# Fitting an antibody to ribonuclease P protein component 4

Let's begin with a tyrosine. It sits among leucines on a helical surface edged with charged side chains, and it belongs to our target, ribonuclease P protein component 4 from Saccharolobus islandicus. Our binder is an antibody Fv.

Here is the target: MRIKNKIKKRIIELIELAYITARKGDLELAREYIKLAEMYSRKGRIKIPLKYKRMFCRKCYTPLITGVTERRRIRSKILIRTCLICNWQRRYVLSRNKGSNKEN

And here is the starting design: VH: QVQLVQSGAEVKKPGASVKVSCKASGYTFTLSFMHWVRQAPGQGLEWMGRISPEVGKAKYAPRLQDRVTMTRDTSTSTVYMELSSLRSEDTAVYYCAREEYTFDPGKEDKLYWGQGTTVTVSS VL: DVVMTQSPLSLPVTLGQPASISCKSSQSLLRSDGITYLNWFQQRPGQSPRRLIYKASNRDSGVPDRFSGSGSGTDFTLKISRVEAEDVGVYYCMQDVQLPYTFGQGTRLEIK

Computed backbone of the complex, before any changes:
């Protein structure tokens, strides 16, 4: 349990660093941080909290920064996020129950 | 508290290479970039490049990219800067600097500096 | 490359008087995230550089409040409200808006 908490903290920190790195214009390195976080997640069998999972493109691993690397549209109750780097789209239903905790 | 300790002074001839080390101590779990900045005698500061110790990937100033290589050793918490094909104008103090990131709004990344390594290139 | 130009390059100041250093960039240091990536560094004689100001106007930890940064876009100023003897050294502006990161030429502050 203590070891898994340290690995989970590491995964989260890598994703957050990837976001900062992308904001500074180094998308290549930002993707490497995301790939490393996913490797730790797989090897440690530790789920990435949904908040952080939604911070990057699943196809190209680019951190998603609204107006910079992604575009957001809302149609009815569906949020559509488009990665501006690879054009991959993610769709998910906007929750009526704000603050639903899917993170550990 | 992070301390950055650099390797000792070096005297080199033109055409040689130099490899300067920068070891971080007192550090365990903070994500960072390690930067290299040099300063020729009586001159200003020049950014040479940076490396991510976590990934081992570097970006270099274009003016130096053909001669500079930055590497790291995660087991010793050490980064290295190697400059090849040395010229007299490479005579400088070489600093490493550690940029530690935070994710909190309103907080800024911390920046620590090594003590500097004097490299003298003379015939 | 972003060119950073400082003035003056030499700044003799009487103790207790204000000092002002200008820095101009060849292009805007404002990124699309709304942040201005301009830093000020101090280098005392014989020492490593020390960051004073980040994001144009925020003082770094442990920096006395007599130091202040201002400006936007391409024009920036570092001010020292009351110069003290320990402020002797060279001051650099630096941009980290894009690679390669670049410094101004430096401003030597001296007590006259």
């Amino acid at each position: 349990m203590r070891i898994k908490n340290k690995i989970k903290k590491r995964i989260i920190e890598l994703i957050e660093l990837a976001y900062i790195t992308a904001r500074k214009g180094d998308l290549e390195l930002a993707r490497e941080y995301i790939k490393l976080a996913e490797m730790y997640s797989r090897k440690g069998r530790i789920k990435i909290p949904l908040k952080y999972k939604r911070m990057f493109c699943r196809k190209c691993y680019t951190p998603l920064i609204t107006g910079v690397t992604e575009r957001r549209r809302i149609r009815s109750k569906i949020l559509i996020r488009t990665c501006l780097i690879c054009n991959w789209q993610r769709r998910y239903v906007l929750s009526r129950n704000k603050g639903s905790n899917k993170e550990n | 508290q992070v301390q950055l300790v650099q390797s000792g002074a070096e005297v080199k001839k033109p055409g040689a290479s130099v490899k300067v080390s920068c070891k971080a101590s007192g550090y365990t779990f903070t994500l960072s970039f390690m930067h290299w900045v040099r300063q020729a005698p009586g001159q200003g500061l020049e950014w040479m490049g940076r490396i991510s110790p976590e990934v081992g990937k570097a970006k270099y100033a274009p003016r130096l990219q053909d001669r500079v290589t930055m590497t790291r050793d995660t087991s010793t918490s050490t980064v290295y800067m190697e400059l090849s094909s040395l010229r007299s104008e490479d005579t400088a103090v070489y600093y490493c600097a550690r940029e530690e990131y935070t994710f909190d709004p309103g907080k800024e990344d911390k920046l620590y500096w090594g003590q500097g390594t004097t490299v003298t290139v003379s015939s | 490359d972003v060119v950073m130009t400082q003035s003056p390059l030499s700044l003799p100041v009487t103790l207790g008087q204000p000092a002002s250093i200008s820095c101009k960039s060849s292009q805007s240091l404002l990124r699309s995230d709304g942040i201005t990536y301009l830093n000020w560094f101090q280098q005392r004689p014989g020492q490593s550089p020390r960051r004073l100001i980040y994001k144009a106007s925020n003082r770094d930890s442990g920096v006395p409040d007599r130091f202040s940064g201002s400006g936007s876009g391409t024009d920036f100023t570092l001010k020292i409200s009351r110069v003290e003897a320990e402020d002797v050294g060279v001051y650099y502006c630096m941009q980290d808006v894009q690679l390669p990161y670049t410094f101004g030429q430096g401003t030597r502050l001296e007590i006259k």

Every structure and binding effect we discuss is computed, not observed. Numbering runs sequentially along each chain rather than following an antibody scheme. Binder residues carry VH or VL, and all others belong to the target.

At the outset, VH covers the patch around target Leu17, Leu29 and Tyr33, while VL reaches target Arg23 and Lys24. Each step makes a mutation in the best design so far.

## 1. VH Ser52Asp

With VH Ser52Asp in place, the target is predicted to be engaged less well than by the starting design. The serine, in CDR-H2, rests against target Leu29 and Tyr33 and hydrogen-bonds to that tyrosine. The aspartate variant cannot be placed reliably, so we can only infer that a charge is costly to bury here. We keep serine.

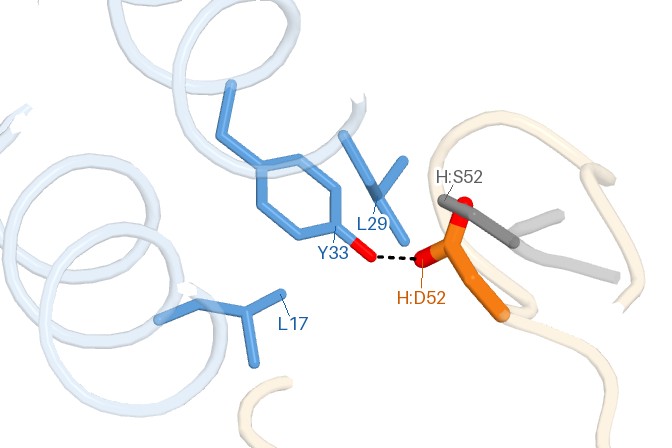
VH Ser52Asp, with the old side chain in gray, the new one in orange, and target Leu17, Leu29 and Tyr33 in blue. Each close-up shows one of several predicted models, with close polar atoms joined by dashes; the text goes by what most predictions agree on, which may be fewer bonds.

## 2. VH Phe103His

VH Phe103His leaves predicted binding about unchanged. In CDR-H3, the phenylalanine touches target Glu13, Glu16, Leu17 and Ile20, whereas the more polar histidine keeps only Glu13. Apparently those hydrophobic contacts matter little, or a new contact between VH Tyr101 and target Lys24 compensates. Phenylalanine stays.

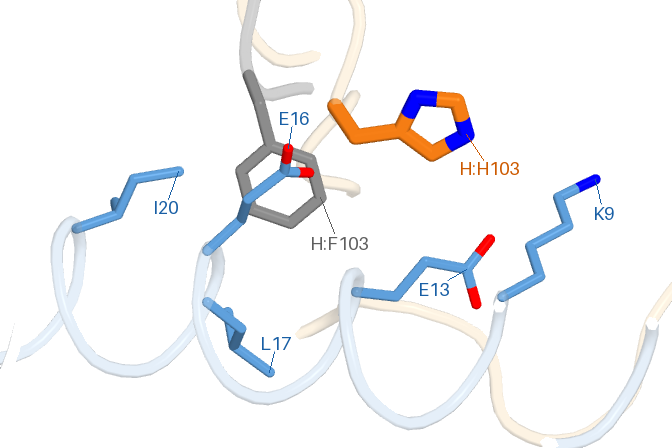
VH Phe103His beside target Lys9, Glu13, Glu16, Leu17 and Ile20.

## 3. VH Lys57His

Next comes VH Lys57His, and the binder is expected to be on par with the best design so far. This CDR-H2 lysine lies against target Glu32, and histidine also reaches Glu28 and Leu29. Meanwhile, VH Val55 loses target Leu29 and VH Leu31 loses target Leu17, so gains and losses may cancel. We keep lysine.

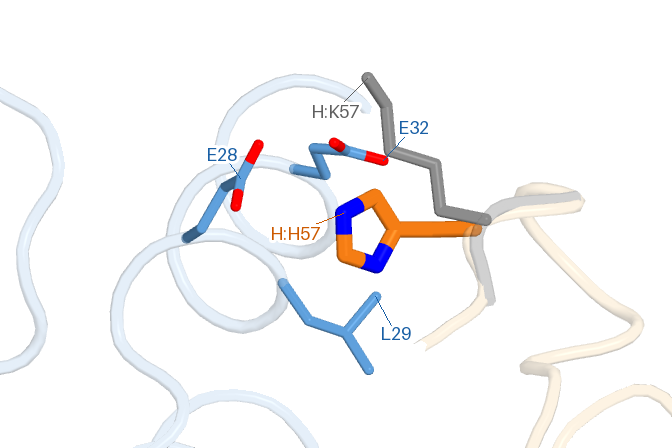
VH Lys57His with target Glu28, Leu29 and Glu32.

## 4. VH Tyr101Trp

VH Tyr101Trp is predicted to be detrimental to binding. The CDR-H3 tyrosine nestles against target Leu17 and Ile20. With tryptophan, no trustworthy arrangement of the complex emerges. Perhaps the larger ring does not fit, but we have no new contacts to confirm that. Tyrosine remains.

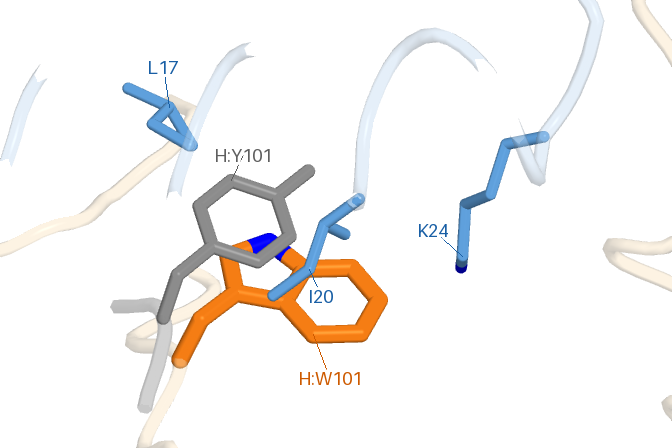
VH Tyr101Trp near target Leu17, Ile20 and Lys24.

## 5. VH Leu31Asp

For the VH Leu31Asp variant, computed affinity falls. This CDR-H1 leucine meets target Glu13, Leu14 and Leu17. How the mutant would sit is uncertain, but aspartate plausibly gives up hydrophobic packing while bringing a negative charge toward Glu13. We continue with the starting design.

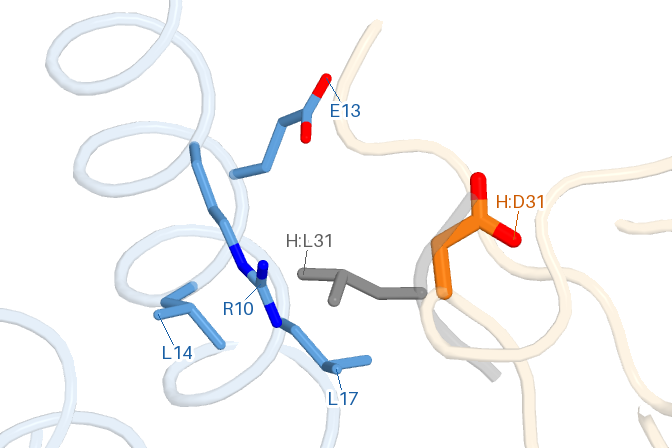
VH Leu31Asp with target Arg10, Glu13, Leu14 and Leu17.

## 6. VL Asp33Tyr

Introducing VL Asp33Tyr increases predicted affinity. The aspartate, in CDR-L1, forms a salt bridge with target Arg23. Tyrosine still lies against that arginine, but hydrogen-bonds to its backbone and extends to Val68 in a target loop. Nearby, target Lys24 gains packing from VL Tyr37 and a salt bridge from VL Asp96, although VH Phe103 lets go of target Glu13 and Leu17.

So a salt bridge can be worth trading away, here seemingly for a ring that offers both reach and a hydrogen bond. We carry this mutation forward.

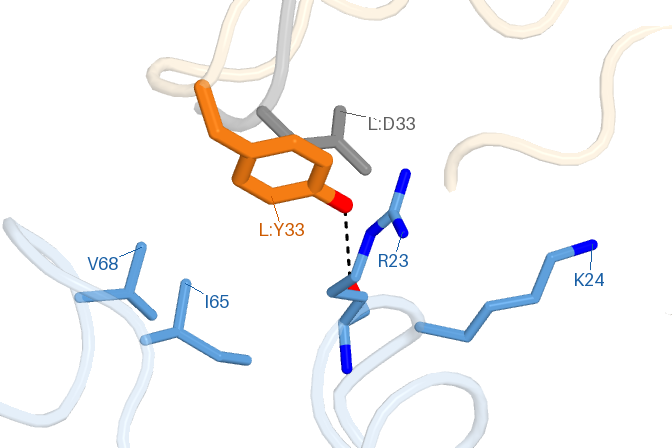
VL Asp33Tyr beside target Arg23, Lys24, Ile65 and Val68.

## 7. VH Val55Phe

With VH Val55Phe in place, modelled engagement of the target is better than in the best design so far. Back in CDR-H2, valine touches target Leu29, Glu32 and Tyr33. Phenylalanine keeps these and adds Leu36, suggesting that the ring covers this largely hydrophobic patch more fully. A new hydrogen bond from VH Thr30 to target Arg10 may also help. We adopt this mutation too.

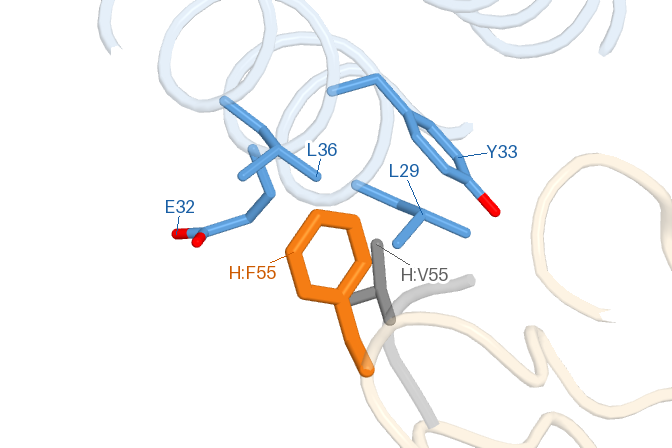
VH Val55Phe with target Leu29, Glu32, Tyr33 and Leu36.

## 8. VL Asp60Ala

VL Asp60Ala slightly strengthens predicted binding. Neither side chain at this CDR-L2 position makes lasting contact with the target. Elsewhere, a backbone hydrogen bond appears between VL Asp96 and target Lys24, but the contacts offer no direct explanation for the small gain. The alanine joins VL Tyr33 and VH Phe55 in the best design so far.

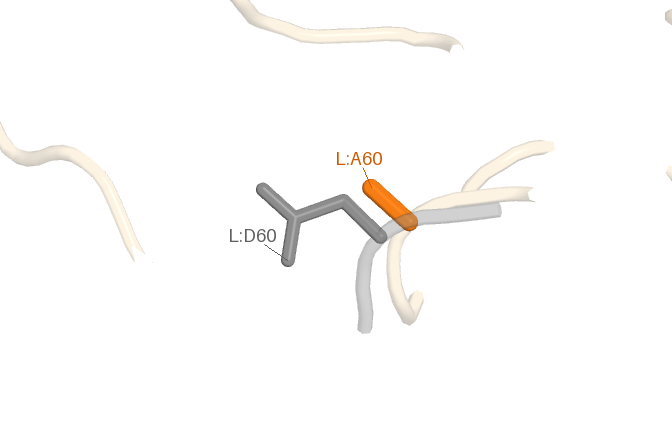
VL Asp60Ala, with no target residue near enough to draw.

## 9. VH Phe55Val

Now take the reversal, VH Phe55Val: binding is expected to be looser than in the best design so far. Valine retains target Leu29, Glu32 and Tyr33, but both it and VH Glu54 lose contact with target Leu36. That supports our reading that the ring's extra reach matters. We keep phenylalanine.

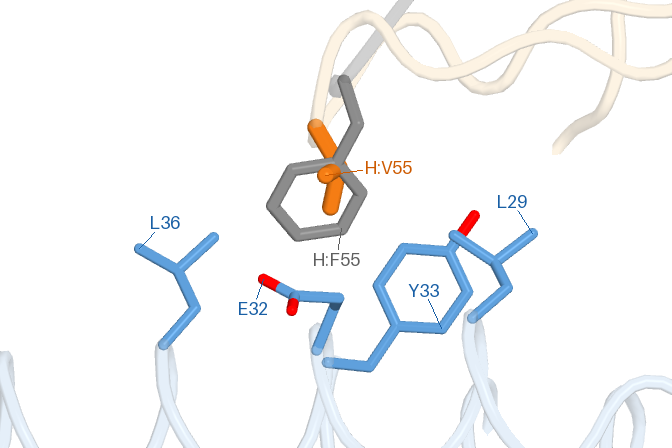
VH Phe55Val beside target Leu29, Glu32, Tyr33 and Leu36.

## 10. VH Leu31Ile

VH Leu31Ile is predicted to harm binding. Leucine now touches target Glu13 and Leu14, and isoleucine holds only Glu13. Notice that the two side chains have the same size and differ in where they branch. Together with the aspartate result, this suggests that the position needs shape as well as hydrophobicity. Leucine stays.

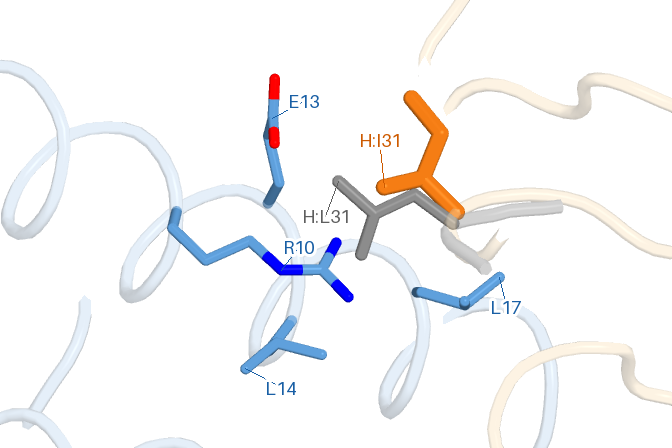
VH Leu31Ile near target Arg10, Glu13, Leu14 and Leu17.

## 11. VL Tyr37Arg

For the VL Tyr37Arg variant, modelled affinity drops below that of the best design so far. The CDR-L1 tyrosine leans on target Lys24, whereas arginine puts a positive charge beside that positive lysine. Repulsion is the likely cost, despite a new hydrogen bond from VL Tyr101 to the same lysine. We retain tyrosine.

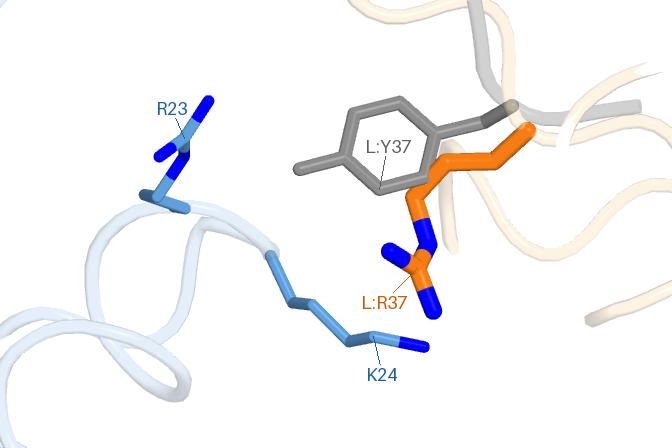
VL Tyr37Arg with target Arg23 and Lys24.

## 12. VL Tyr33Gly

Introducing VL Tyr33Gly decreases computed affinity. By now this tyrosine spans target Arg23, Ile65 and Val68 and still hydrogen-bonds to the arginine's backbone. Glycine, having no side chain, keeps none of this. VL Ser32 picks up a hydrogen bond to the backbone of target Thr66, apparently too little to compensate. The tyrosine stays.

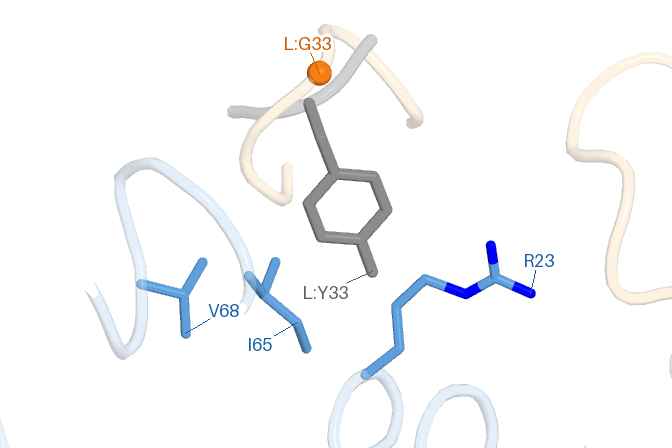
VL Tyr33Gly beside target Arg23, Ile65 and Val68.

## 13. VH Phe103Val

With VH Phe103Val in place, the target is predicted to be engaged about as well as by the best design so far. The phenylalanine has changed partners since we first met it, and now touches target Glu16, Tyr19 and Met55. Valine swaps Met55 for Ile20, plausibly an even hydrophobic trade. We do not take it forward.

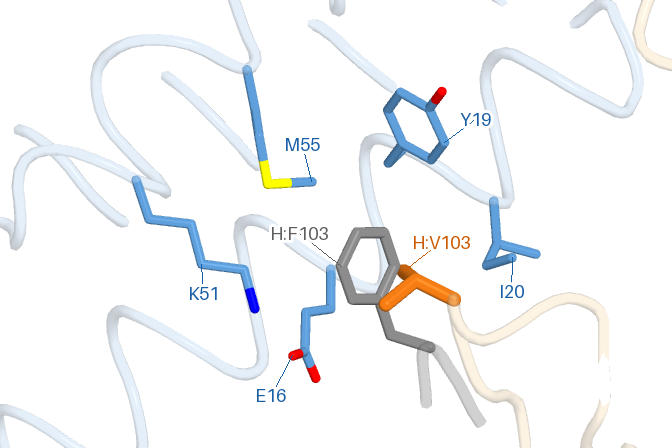
VH Phe103Val with target Glu16, Tyr19, Ile20, Lys51 and Met55.

## 14. VH Phe103Thr

VH Phe103Thr leaves modelled binding essentially unchanged. Threonine resembles valine in shape and likewise meets target Glu16, Tyr19 and Ile20 while giving up Met55. Since histidine, valine and threonine are all tolerated, this position seems to demand neither a ring nor strong hydrophobicity. Phenylalanine remains.

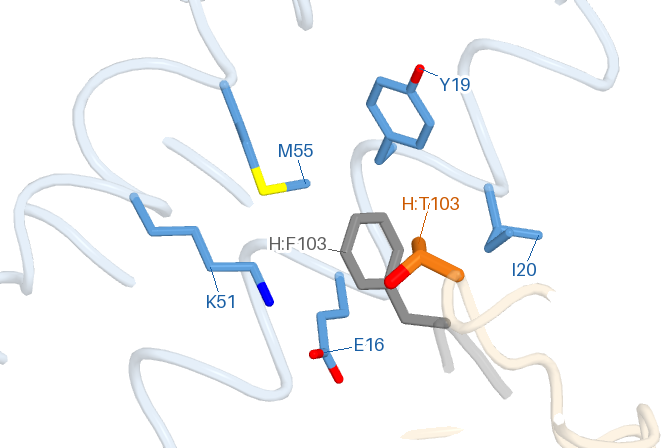
VH Phe103Thr near target Glu16, Tyr19, Ile20, Lys51 and Met55.

## 15. VH Thr102Phe

Consider VH Thr102Phe: the expected result is a looser binder than the best design so far. This CDR-H3 threonine only grazes target Ile20, and phenylalanine does no more. Elsewhere, VL Tyr33 loses target Ile65 and Val68, so the added bulk may disturb the fit indirectly. We keep threonine.

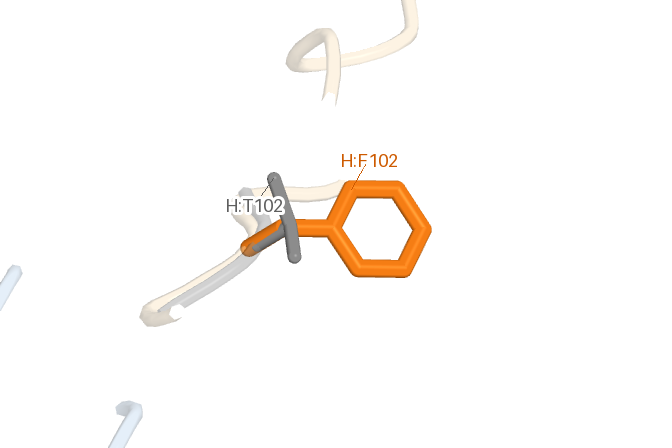
VH Thr102Phe, with no target residue close enough to be shown.

## What this target wants

The best design overall combines VL Asp33Tyr + VH Val55Phe + VL Asp60Ala. It is predicted to bind far better than the start, with moderate confidence in the modelled interface.

Here is its sequence: VH: QVQLVQSGAEVKKPGASVKVSCKASGYTFTLSFMHWVRQAPGQGLEWMGRISPEFGKAKYAPRLQDRVTMTRDTSTSTVYMELSSLRSEDTAVYYCAREEYTFDPGKEDKLYWGQGTTVTVSS VL: DVVMTQSPLSLPVTLGQPASISCKSSQSLLRSYGITYLNWFQQRPGQSPRRLIYKASNRASGVPDRFSGSGSGTDFTLKISRVEAEDVGVYYCMQDVQLPYTFGQGTRLEIK

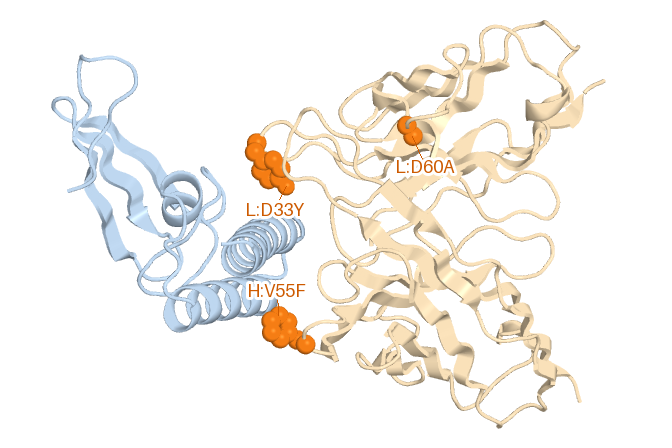
The whole final complex, with the target in pale blue, the binder in pale orange, and side chains that differ from the start as orange spheres.

Let's return to our opening tyrosine, target Tyr33. Around it, the predictions favor hydrophobic cover from VH Phe33 and VH Phe55, the latter large enough to reach target Leu36, and a hydrogen bond from the small, neutral VH Ser52. They also favor leucine at VH position 31, against target Leu14, and tyrosine at VH position 101, against target Ile20 and Lys24.

Around target Arg23 and Lys24, they favor tyrosines again. VL Tyr33 links the arginine to the target loop bearing Ile65 and Val68, while VL Tyr37 flanks the lysine. Salt bridges from VL Asp96 to target Lys24 and from VH Arg50 to target Asp26 accompany this packing, though no step tests them directly. VH position 103 accepts varied side chains, and alanine is slightly preferred at VL position 60.

The predictions argue against aspartate at VH positions 31 and 52, isoleucine at VH position 31, and a positive charge beside target Lys24. They also disfavor extra bulk at VH positions 101 and 102, and shrinking the aromatic side chains of VH Phe55 or VL Tyr33.